The binder covered a largely helical surface of a superoxide dismutase from Pezizomycotina fungi, where aromatic and aliphatic side chains lay between a group of histidines and a proline-containing loop. It was a 91-residue minibinder that made most of its contacts through its fourth helix.

Target sequence: MELHHSKHHQTYVTNLNKAVQSYAAAVQANDIPGQIALQSAIKFNGGGHINHSLFWENLSPESSSDAKPEAAPKLMAEINKTWGSVQRFKEVFSAALLSIQGSGWGWLVNEEGTGLRIVTTKDQDPVVGGETPIFGVDMWEHAYYLQYLNGKAAYVDNIWKVINWKTAEERYRGGRSDAFKVLKSSM

Starting binder sequence: SLAERHGVERFTPPIREILRKVYRAHEEGEKLNREEALRIVRQMSETDRFLLNLILRALGGEYDNEGLKQAVALAKEVVEEVAEEKRRAAQ

Predicted starting complex, target first:
């Protein structure tokens, strides 16, 4: 059974552009309350755009060499160093994904000077501080296949089969500016 | 094009075929044919159908194009129908 109607959903890009235009008008009018009110719309729609753009690129067919750990030698070495093993990392990451109440995302990020971390974000909040998003997993209810509690766990189990480890490696090595290059072609 | 921007060539042949049809709906206004989509999706492995579903959900939120939205919605219906079809056959 369909849980959400998509009939009247607006796109993140359309809503972001509209909010940015309204923000520019509020700035020109010196409308401080209007500027503040529009920031929520900008964050939600900008975050949605950012998150889905990154997610698309960090997926790969299971049969592809891109989906194999060997595609990410430097990242895997750092994962092993950080969590002791890739298996342990997956267990910790999966637990973080399953712990999200409501809608959100789970991310592996890299922060210069600190290293790899697992973070979760609420709603469509993006990773936009100093961190580099290495890969993310969409945990909004409509992102996973099943409508049962077991469907969430099955989704998490299956996502590991389709992570694009080549993309993850490229983001890890290339840093924040490289990870976000996909946004240029979308706006 | 969207296909070039998103590197659609990295996917398996049946996924590529569906995604190209979705992109043509965006770029050229062509409607996705349901029977043709069913035939293509039935060729996919379980993990390919899982992956395609993730891709379609990501695309459905990104672009303000009625042709794209309709093609994504139909493709998602087809994926779900085939997945259910396969589950019943396995019981």
């Amino acid at each position: 059974m369909e849980l959400h109607h998509s009939k009247h959903h607006q796109t993140y890009v359309t809503n972001l552009n509209k909010a940015v235009q309204s923000y520019a008008a509020a700035v020109q009018a010196n409308d401080i309350p209007g500027q503040i009110a529009l920031q929520s719309a900008i964050k939600f729609n900008g975050g949605g755009h950012i998150n889905h753009s990154l997610f698309w690129e960090n997926l790969s067919p299971e049969s592809s060499s891109d989906a194999k750990p060997e595609a990410a030698p430097k990242l895997m070495a750092e994962i092993n160093k950080t969590w002791g093993s890739v298996q342990r990392f997956k267990e910790v990451f999966s637990a973080a994904l399953l712990s999200i109440q409501g809608s959100g995302w789970g991310w592996l990020v890299n922060e210069e000077g600190t290293g790899l971390r697992i973070v979760t974000t609420k709603d469509q909040d993006p990773v936009v501080g100093g961190e580099t998003p290495i890969f993310g997993v969409d945990m909004w209810e409509h992102a996973y296949y099943l409508q049962y509690l077991n469907g969430k766990a099955a989704y998490v189990d299956n996502i590991w089969k389709v992570i694009n480890w080549k993309t993850a490696e490229e983001r890890y090595r290339g840093g924040r500016s490289d990870a976000f290059k996909v946004l240029k072609s979308s706006m | 094009s969207l296909a070039e921007r998103h590197g659609v060539e990295r996917f398996t042949p049946p996924i590529r075929e569906i995604l190209r049809k979705v992109y043509r709906a965006h770029e050229e206004g062509e409607k996705l044919n349901r029977e043709e989509a069913l035939r293509i999706v039935r060729q996919m492995s379980e993990t390919d159908r899982f992956l395609l579903n993730l891709i379609l959900r990501a695309l459905g939120g990104e672009y303000d194009n009625e042709g794209l939205k309709q093609a994504v919605a139909l493709a998602k219906e087809v994926v779900e129908e085939v997945a259910e079809e396969k589950r019943r056959a396995a019981q």

Every structure and binding outcome here was computed, and none was measured. Each variant was made from the working design, the best up to that point.

## L51K+E62Q

In helix 4, binder Leu51 rested against target Leu59, Ser60, Pro61 and Val162, while binder Glu62 hydrogen-bonded to target His49 and touched His52. Bearing L51K+E62Q, the binder was predicted to bind far less strongly, and it could not be placed reliably. A lysine charge in a mostly nonpolar site was a plausible cause, although neither replacement was tested alone.

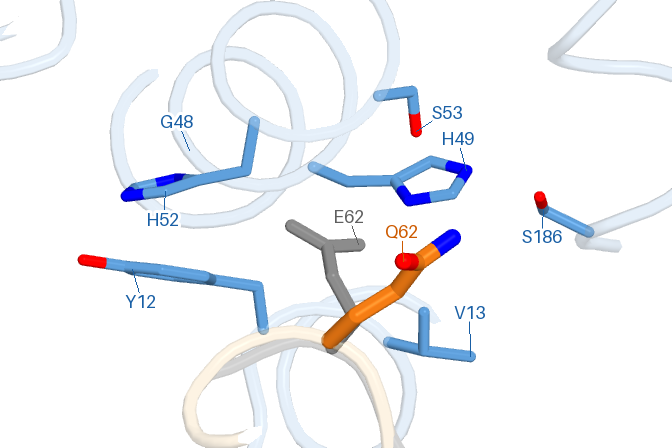
E62Q overlaid on the earlier pose, with the old side chain gray, the new one orange and target residues, including His49 and His52, blue. These views use one predicted model apiece and draw its polar contacts as dashes; only those that persist from model to model count as bonds in the text.

## F50D+R87V

Binder Phe50, in helix 4, lay against target Tyr155, Asn158, Ile159 and Val162; binder Arg87, in helix 5, had no consistent partner. Relative to the working design, F50D+R87V was predicted to bind far worse. No dependable pose emerged. Of the two replacements, the small, charged aspartate facing a hydrophobic patch seemed the likelier problem.

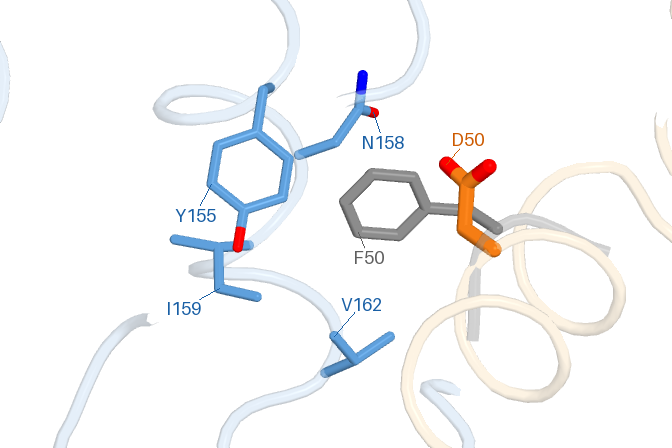
F50D overlaid on the earlier pose, beside target Tyr155, Asn158, Ile159 and Val162.

## F50R+L59I

This variant replaced binder Phe50 along with binder Leu59, a helix 4 residue touching target Trp56. F50R+L59I was expected to weaken binding greatly. Ile59 kept the tryptophan contact, but Arg50 left the hydrophobic patch and hydrogen-bonded to target Tyr148 and Asn158. Binder Arg10, Thr12 and Thr47 also lost contacts. The new bonds apparently could not offset these losses.

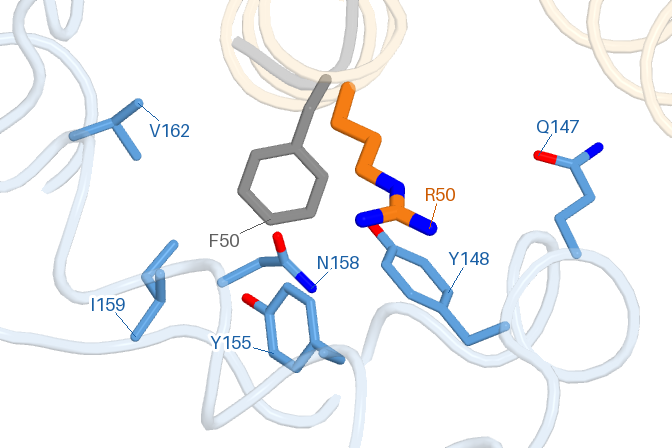
F50R with target Tyr148, Tyr155 and Asn158.

## F50P

Here only binder Phe50, on the patch around target Tyr155, changed. With F50P, the binder was predicted to bind less strongly. Pro50 reached only target Tyr148, while binder Asn53 gained contacts with target Ala143 and Gln147. Proline probably left the patch uncovered and may have strained the helix.

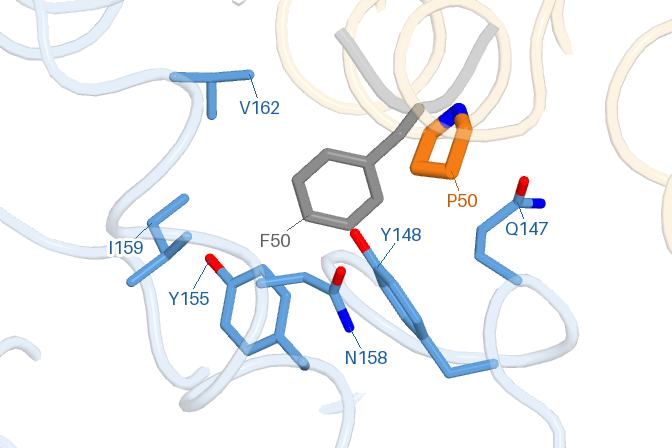
F50P with target Tyr148, Tyr155 and Ile159.

## G61I+E62H

Near the end of helix 4, binder Gly61 shared a backbone hydrogen bond with target Tyr12, and binder Glu62 met target His49 and His52. Compared with the working design, G61I+E62H was modelled as binding about equally well, and it was not kept. The pose shifted and both new side chains leaned on target Tyr12, perhaps balancing the lost hydrogen bonds.

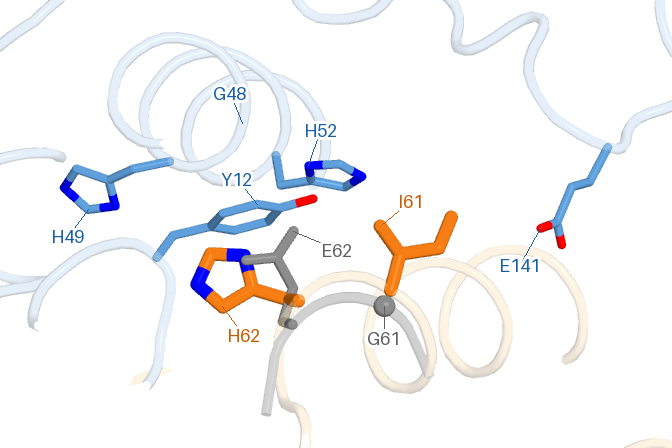
G61I+E62H near target Tyr12, His49 and His52, with the old binder overlaid on the new pose.

## R10I

From a binder loop, Arg10 hydrogen-bonded to the backbone of target Trp56 and Leu59. R10I was expected to weaken binding sharply, and the binder's position became uncertain. An isoleucine side chain cannot donate hydrogen bonds, so the loop probably lost an anchor.

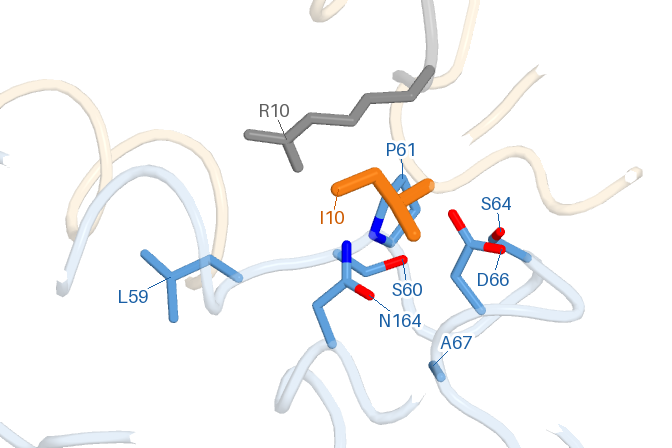
R10I overlaid on the earlier pose, near target Leu59, Ser60 and Pro61.

## D48L+L54I

In helix 4, binder Asp48 grazed target Pro61, and binder Leu54 sat against target Phe55, Leu59 and Tyr155. Carrying D48L+L54I, the binder was predicted to bind much less strongly. Without a trustworthy pose, contacts could not explain the loss or assign it to either replacement.

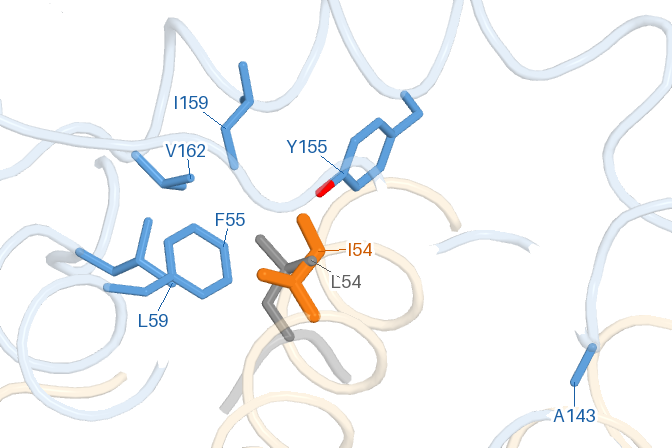
L54I with target Phe55, Leu59 and Tyr155.

## I55S

Binder Ile55, in helix 4, touched target Trp56. Relative to the working design, I55S was predicted to bind better, and it was carried forward. Ser55 still touched the tryptophan, which now also met binder Leu19, although binder Thr47 lost its hydrogen bond to target Glu62. Removing a side chain branched close to the backbone may have let the binder settle around the ring.

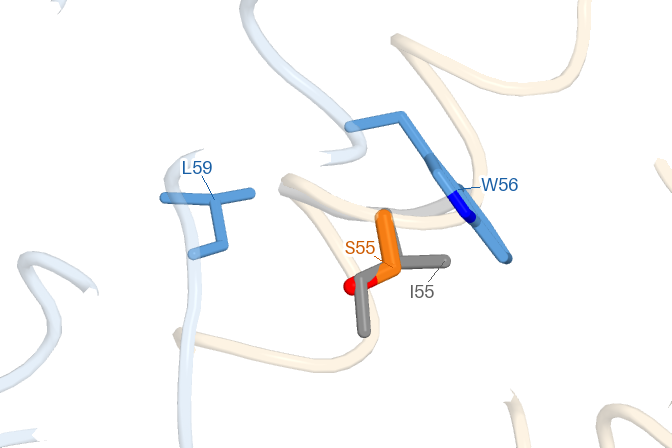
I55S with target Trp56 and Leu59.

## F50M

Binder Phe50 now contacted target Tyr148 as well as Tyr155, Asn158, Ile159 and Val162. F50M was expected to weaken binding. Met50 kept all these partners except Ile159, and binder Leu51 lost target Val162. A flexible hydrophobic chain seemingly filled the site less well than a flat, rigid ring.

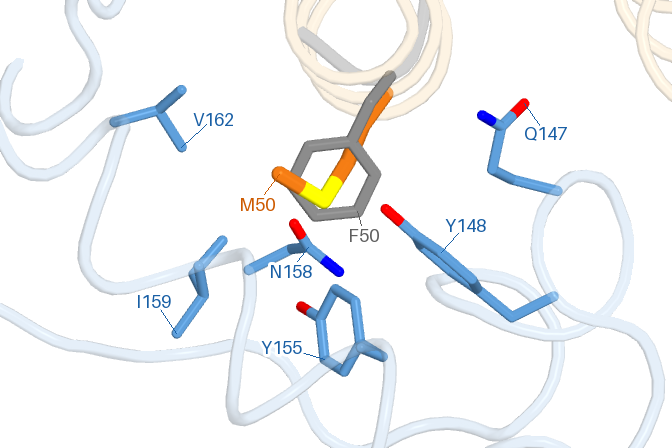
F50M with target Tyr155, Ile159 and Val162.

## R10G

Binder Arg10 still held the backbone of target Trp56 and Leu59. Bearing R10G, the binder was predicted to bind far less strongly, with no well-defined placement. Glycine and isoleucine both fared badly here, which pointed to the missing arginine hydrogen bonds as the shared cause.

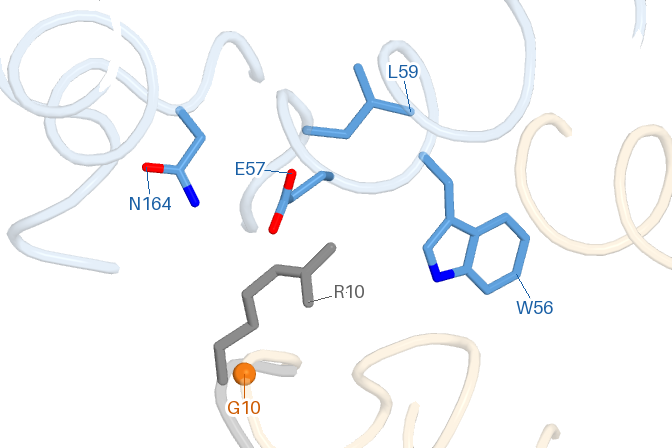
R10G with target Trp56, Glu57 and Leu59.

## E46L+L54M+D64R

Binder Glu46, in helix 4, skimmed target Gln147 and Tyr148; binder Leu54 met target Phe55, Leu59 and Tyr155; and binder Asp64, in a loop, hydrogen-bonded to target Thr14. Against the working design, E46L+L54M+D64R was computed to bind far worse. Leu46 rested on target Tyr148, Met54 traded target Tyr155 for Ala143, and Arg64 found no lasting partner. The lost Thr14 bond may have mattered, but the effects could not be separated.

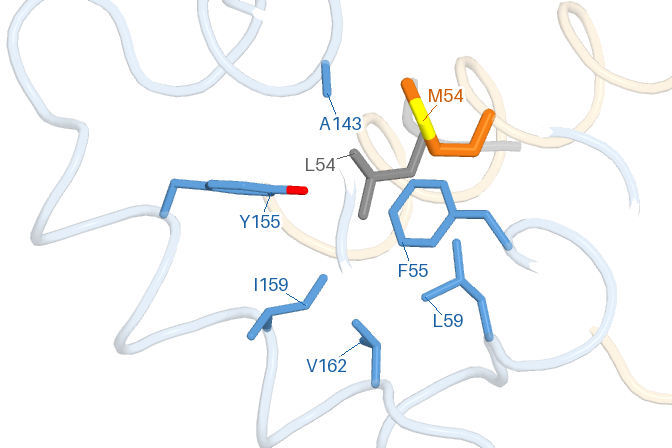
L54M with target Phe55, Leu59, Ala143 and Tyr155.

## L54E+K69I

Binder Leu54 lay on target Phe55, Leu59 and Tyr155, while binder Lys69, in helix 5, only brushed target His9 and Thr11. L54E+K69I was expected to improve binding, and both replacements entered the working design. Glu54 stayed against the two aromatic residues, and Ile69 lightly touched target Gln10. Binder Val8, Thr47 and Tyr63 gained contacts with target Trp56, Lys161 and Met187, respectively. Glutamate's methylene groups may have preserved some of leucine's packing, but the local contacts did not clearly explain the gain.

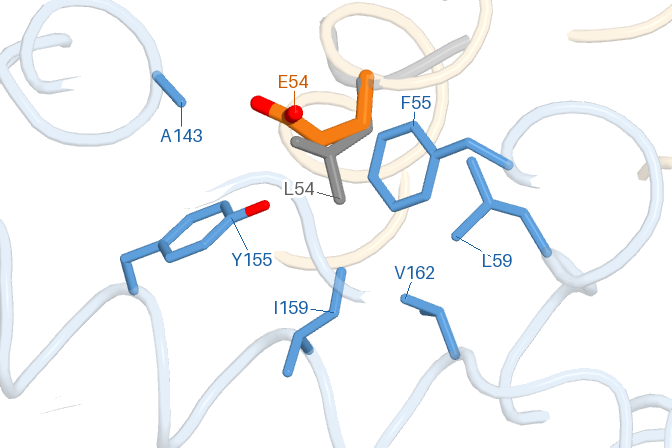
L54E with target Phe55 and Tyr155.

## T47D

Binder Thr47, in helix 4, sat against target Glu62 and Lys161. With T47D, the binder was predicted to bind much less strongly, and no reliable complex resulted. Repulsion between aspartate and target Glu62 was a possible reason, despite the nearby lysine.

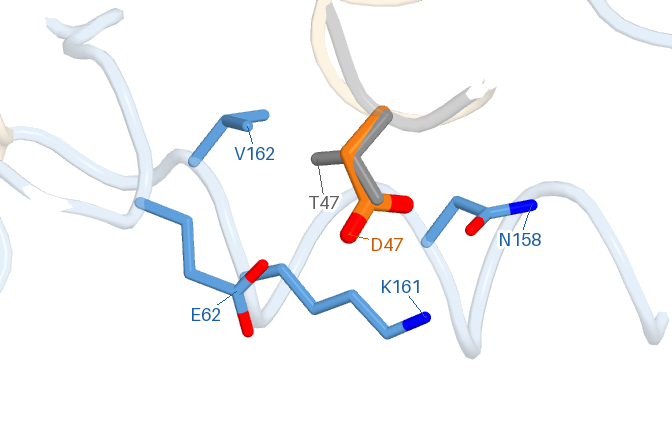
T47D overlaid on the earlier pose, beside target Glu62 and Lys161.

## F11A+D64G+E77I

In the binder's loops, Phe11 touched target Trp56 and Pro61, and Asp64 touched target Thr14; binder Glu77, in helix 5, met target His5. Relative to the working design, F11A+D64G+E77I was predicted to bind far worse. None of the new residues kept a stable contact, the pose moved, and binder His6, Val8 and Arg10 lost interactions with target Trp56. Removing the phenylalanine ring may have loosened that segment, though the other replacements could have contributed.

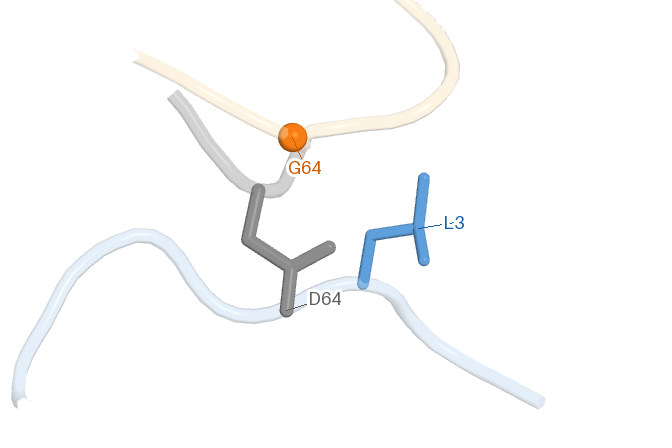
D64G near target Leu3, with the old binder overlaid on the new pose.

## S55L+R57V+E62I

Along helix 4, binder Ser55 touched target Trp56, binder Arg57 formed a salt bridge with target Asp138, and binder Glu62 met target Val13 and hydrogen-bonded to His49. S55L+R57V+E62I was expected to improve binding and became the working design. Leu55 reached target Trp56 and Leu59, while Val57 gave up the salt bridge and scarcely reached the target. Ile62 lay against target His52, Ser53 and Trp56, with a backbone hydrogen bond to His49. Together, the replacements probably improved nonpolar packing around the tryptophan. Leucine branches farther from the backbone than the original Ile55, which may have eased its fit.

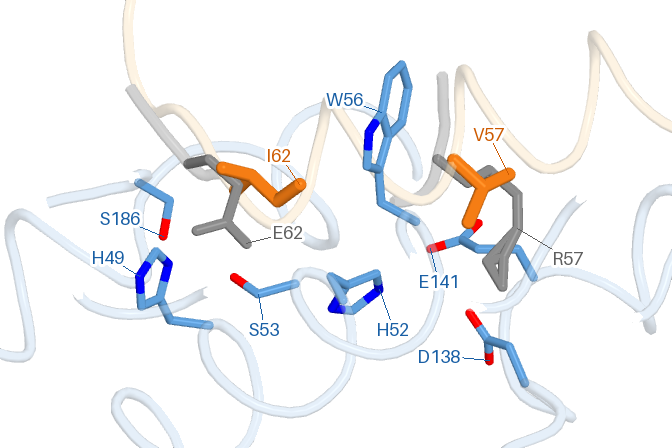
R57V+E62I with target His49, His52, Trp56 and Asp138.

## H6Y+N53L+V57L

Binder His6, in helix 1, touched target Trp56 and made a backbone hydrogen bond to it. In helix 4, binder Asn53 met target Tyr145, and binder Val57 grazed target His52 and Asp138. Bearing H6Y+N53L+V57L, the binder was predicted to bind less strongly. Tyr6 kept the contact without the hydrogen bond, Leu53 moved to target Gln147, and Leu57 reached target His142 and Ala143. The lost bond may have outweighed the added packing, although no variant isolated it.

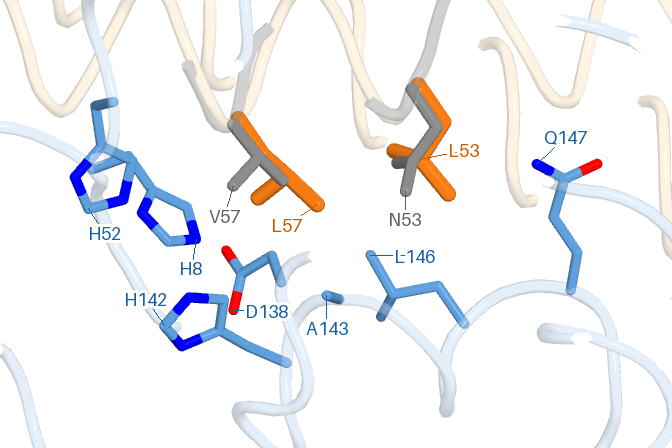
N53L+V57L with target His142, Ala143 and Gln147.

## What the predictions favored

The best design came from the S55L+R57V+E62I variant and differed from the start by L54E+I55L+R57V+E62I+K69I. It was predicted to bind far better than the start, with a confidently modelled interface.

Final binder sequence: SLAERHGVERFTPPIREILRKVYRAHEEGEKLNREEALRIVRQMSETDRFLLNELLVALGGIYDNEGLIQAVALAKEVVEEVAEEKRRAAQ

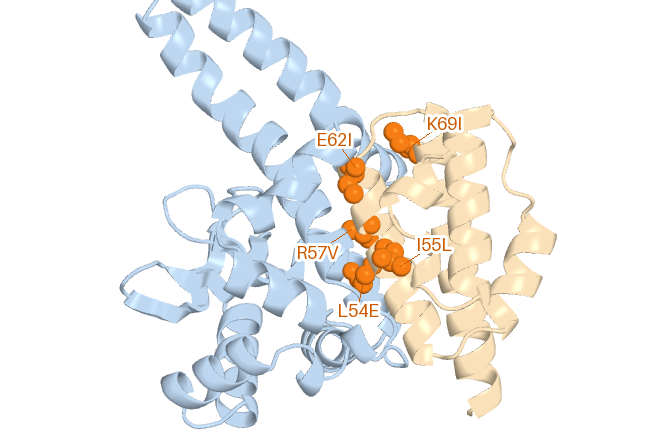
The final complex, with the target pale blue, the binder pale orange and side chains that differ from the start as orange spheres.

The predictions favored a mostly nonpolar enclosure for target Trp56, formed by binder His6, Phe11, Leu19, Leu55, Ala58, Leu59 and Ile62, with Arg10 hydrogen-bonding to the tryptophan's backbone. On the patch around target Tyr155, Ile159 and Val162, they preferred phenylalanine at binder position 50 to every alternative tried, with the nonpolar Leu51 alongside. Binder position 54 accommodated glutamate, and the Arg57 salt bridge was dispensable in combination with other replacements. At the edges, the favored binder kept a neutral Thr47 beside target Glu62 and a hydrogen-bonding Asp64 beside target Thr14.

The clearest things to avoid, by these predictions, were replacing binder Arg10 or Phe50 and putting a negative charge at position 47. Placing a charge at binder position 51 or replacing His6, Phe11 or Asp64 also looked unfavorable, though that evidence came only from combined replacements.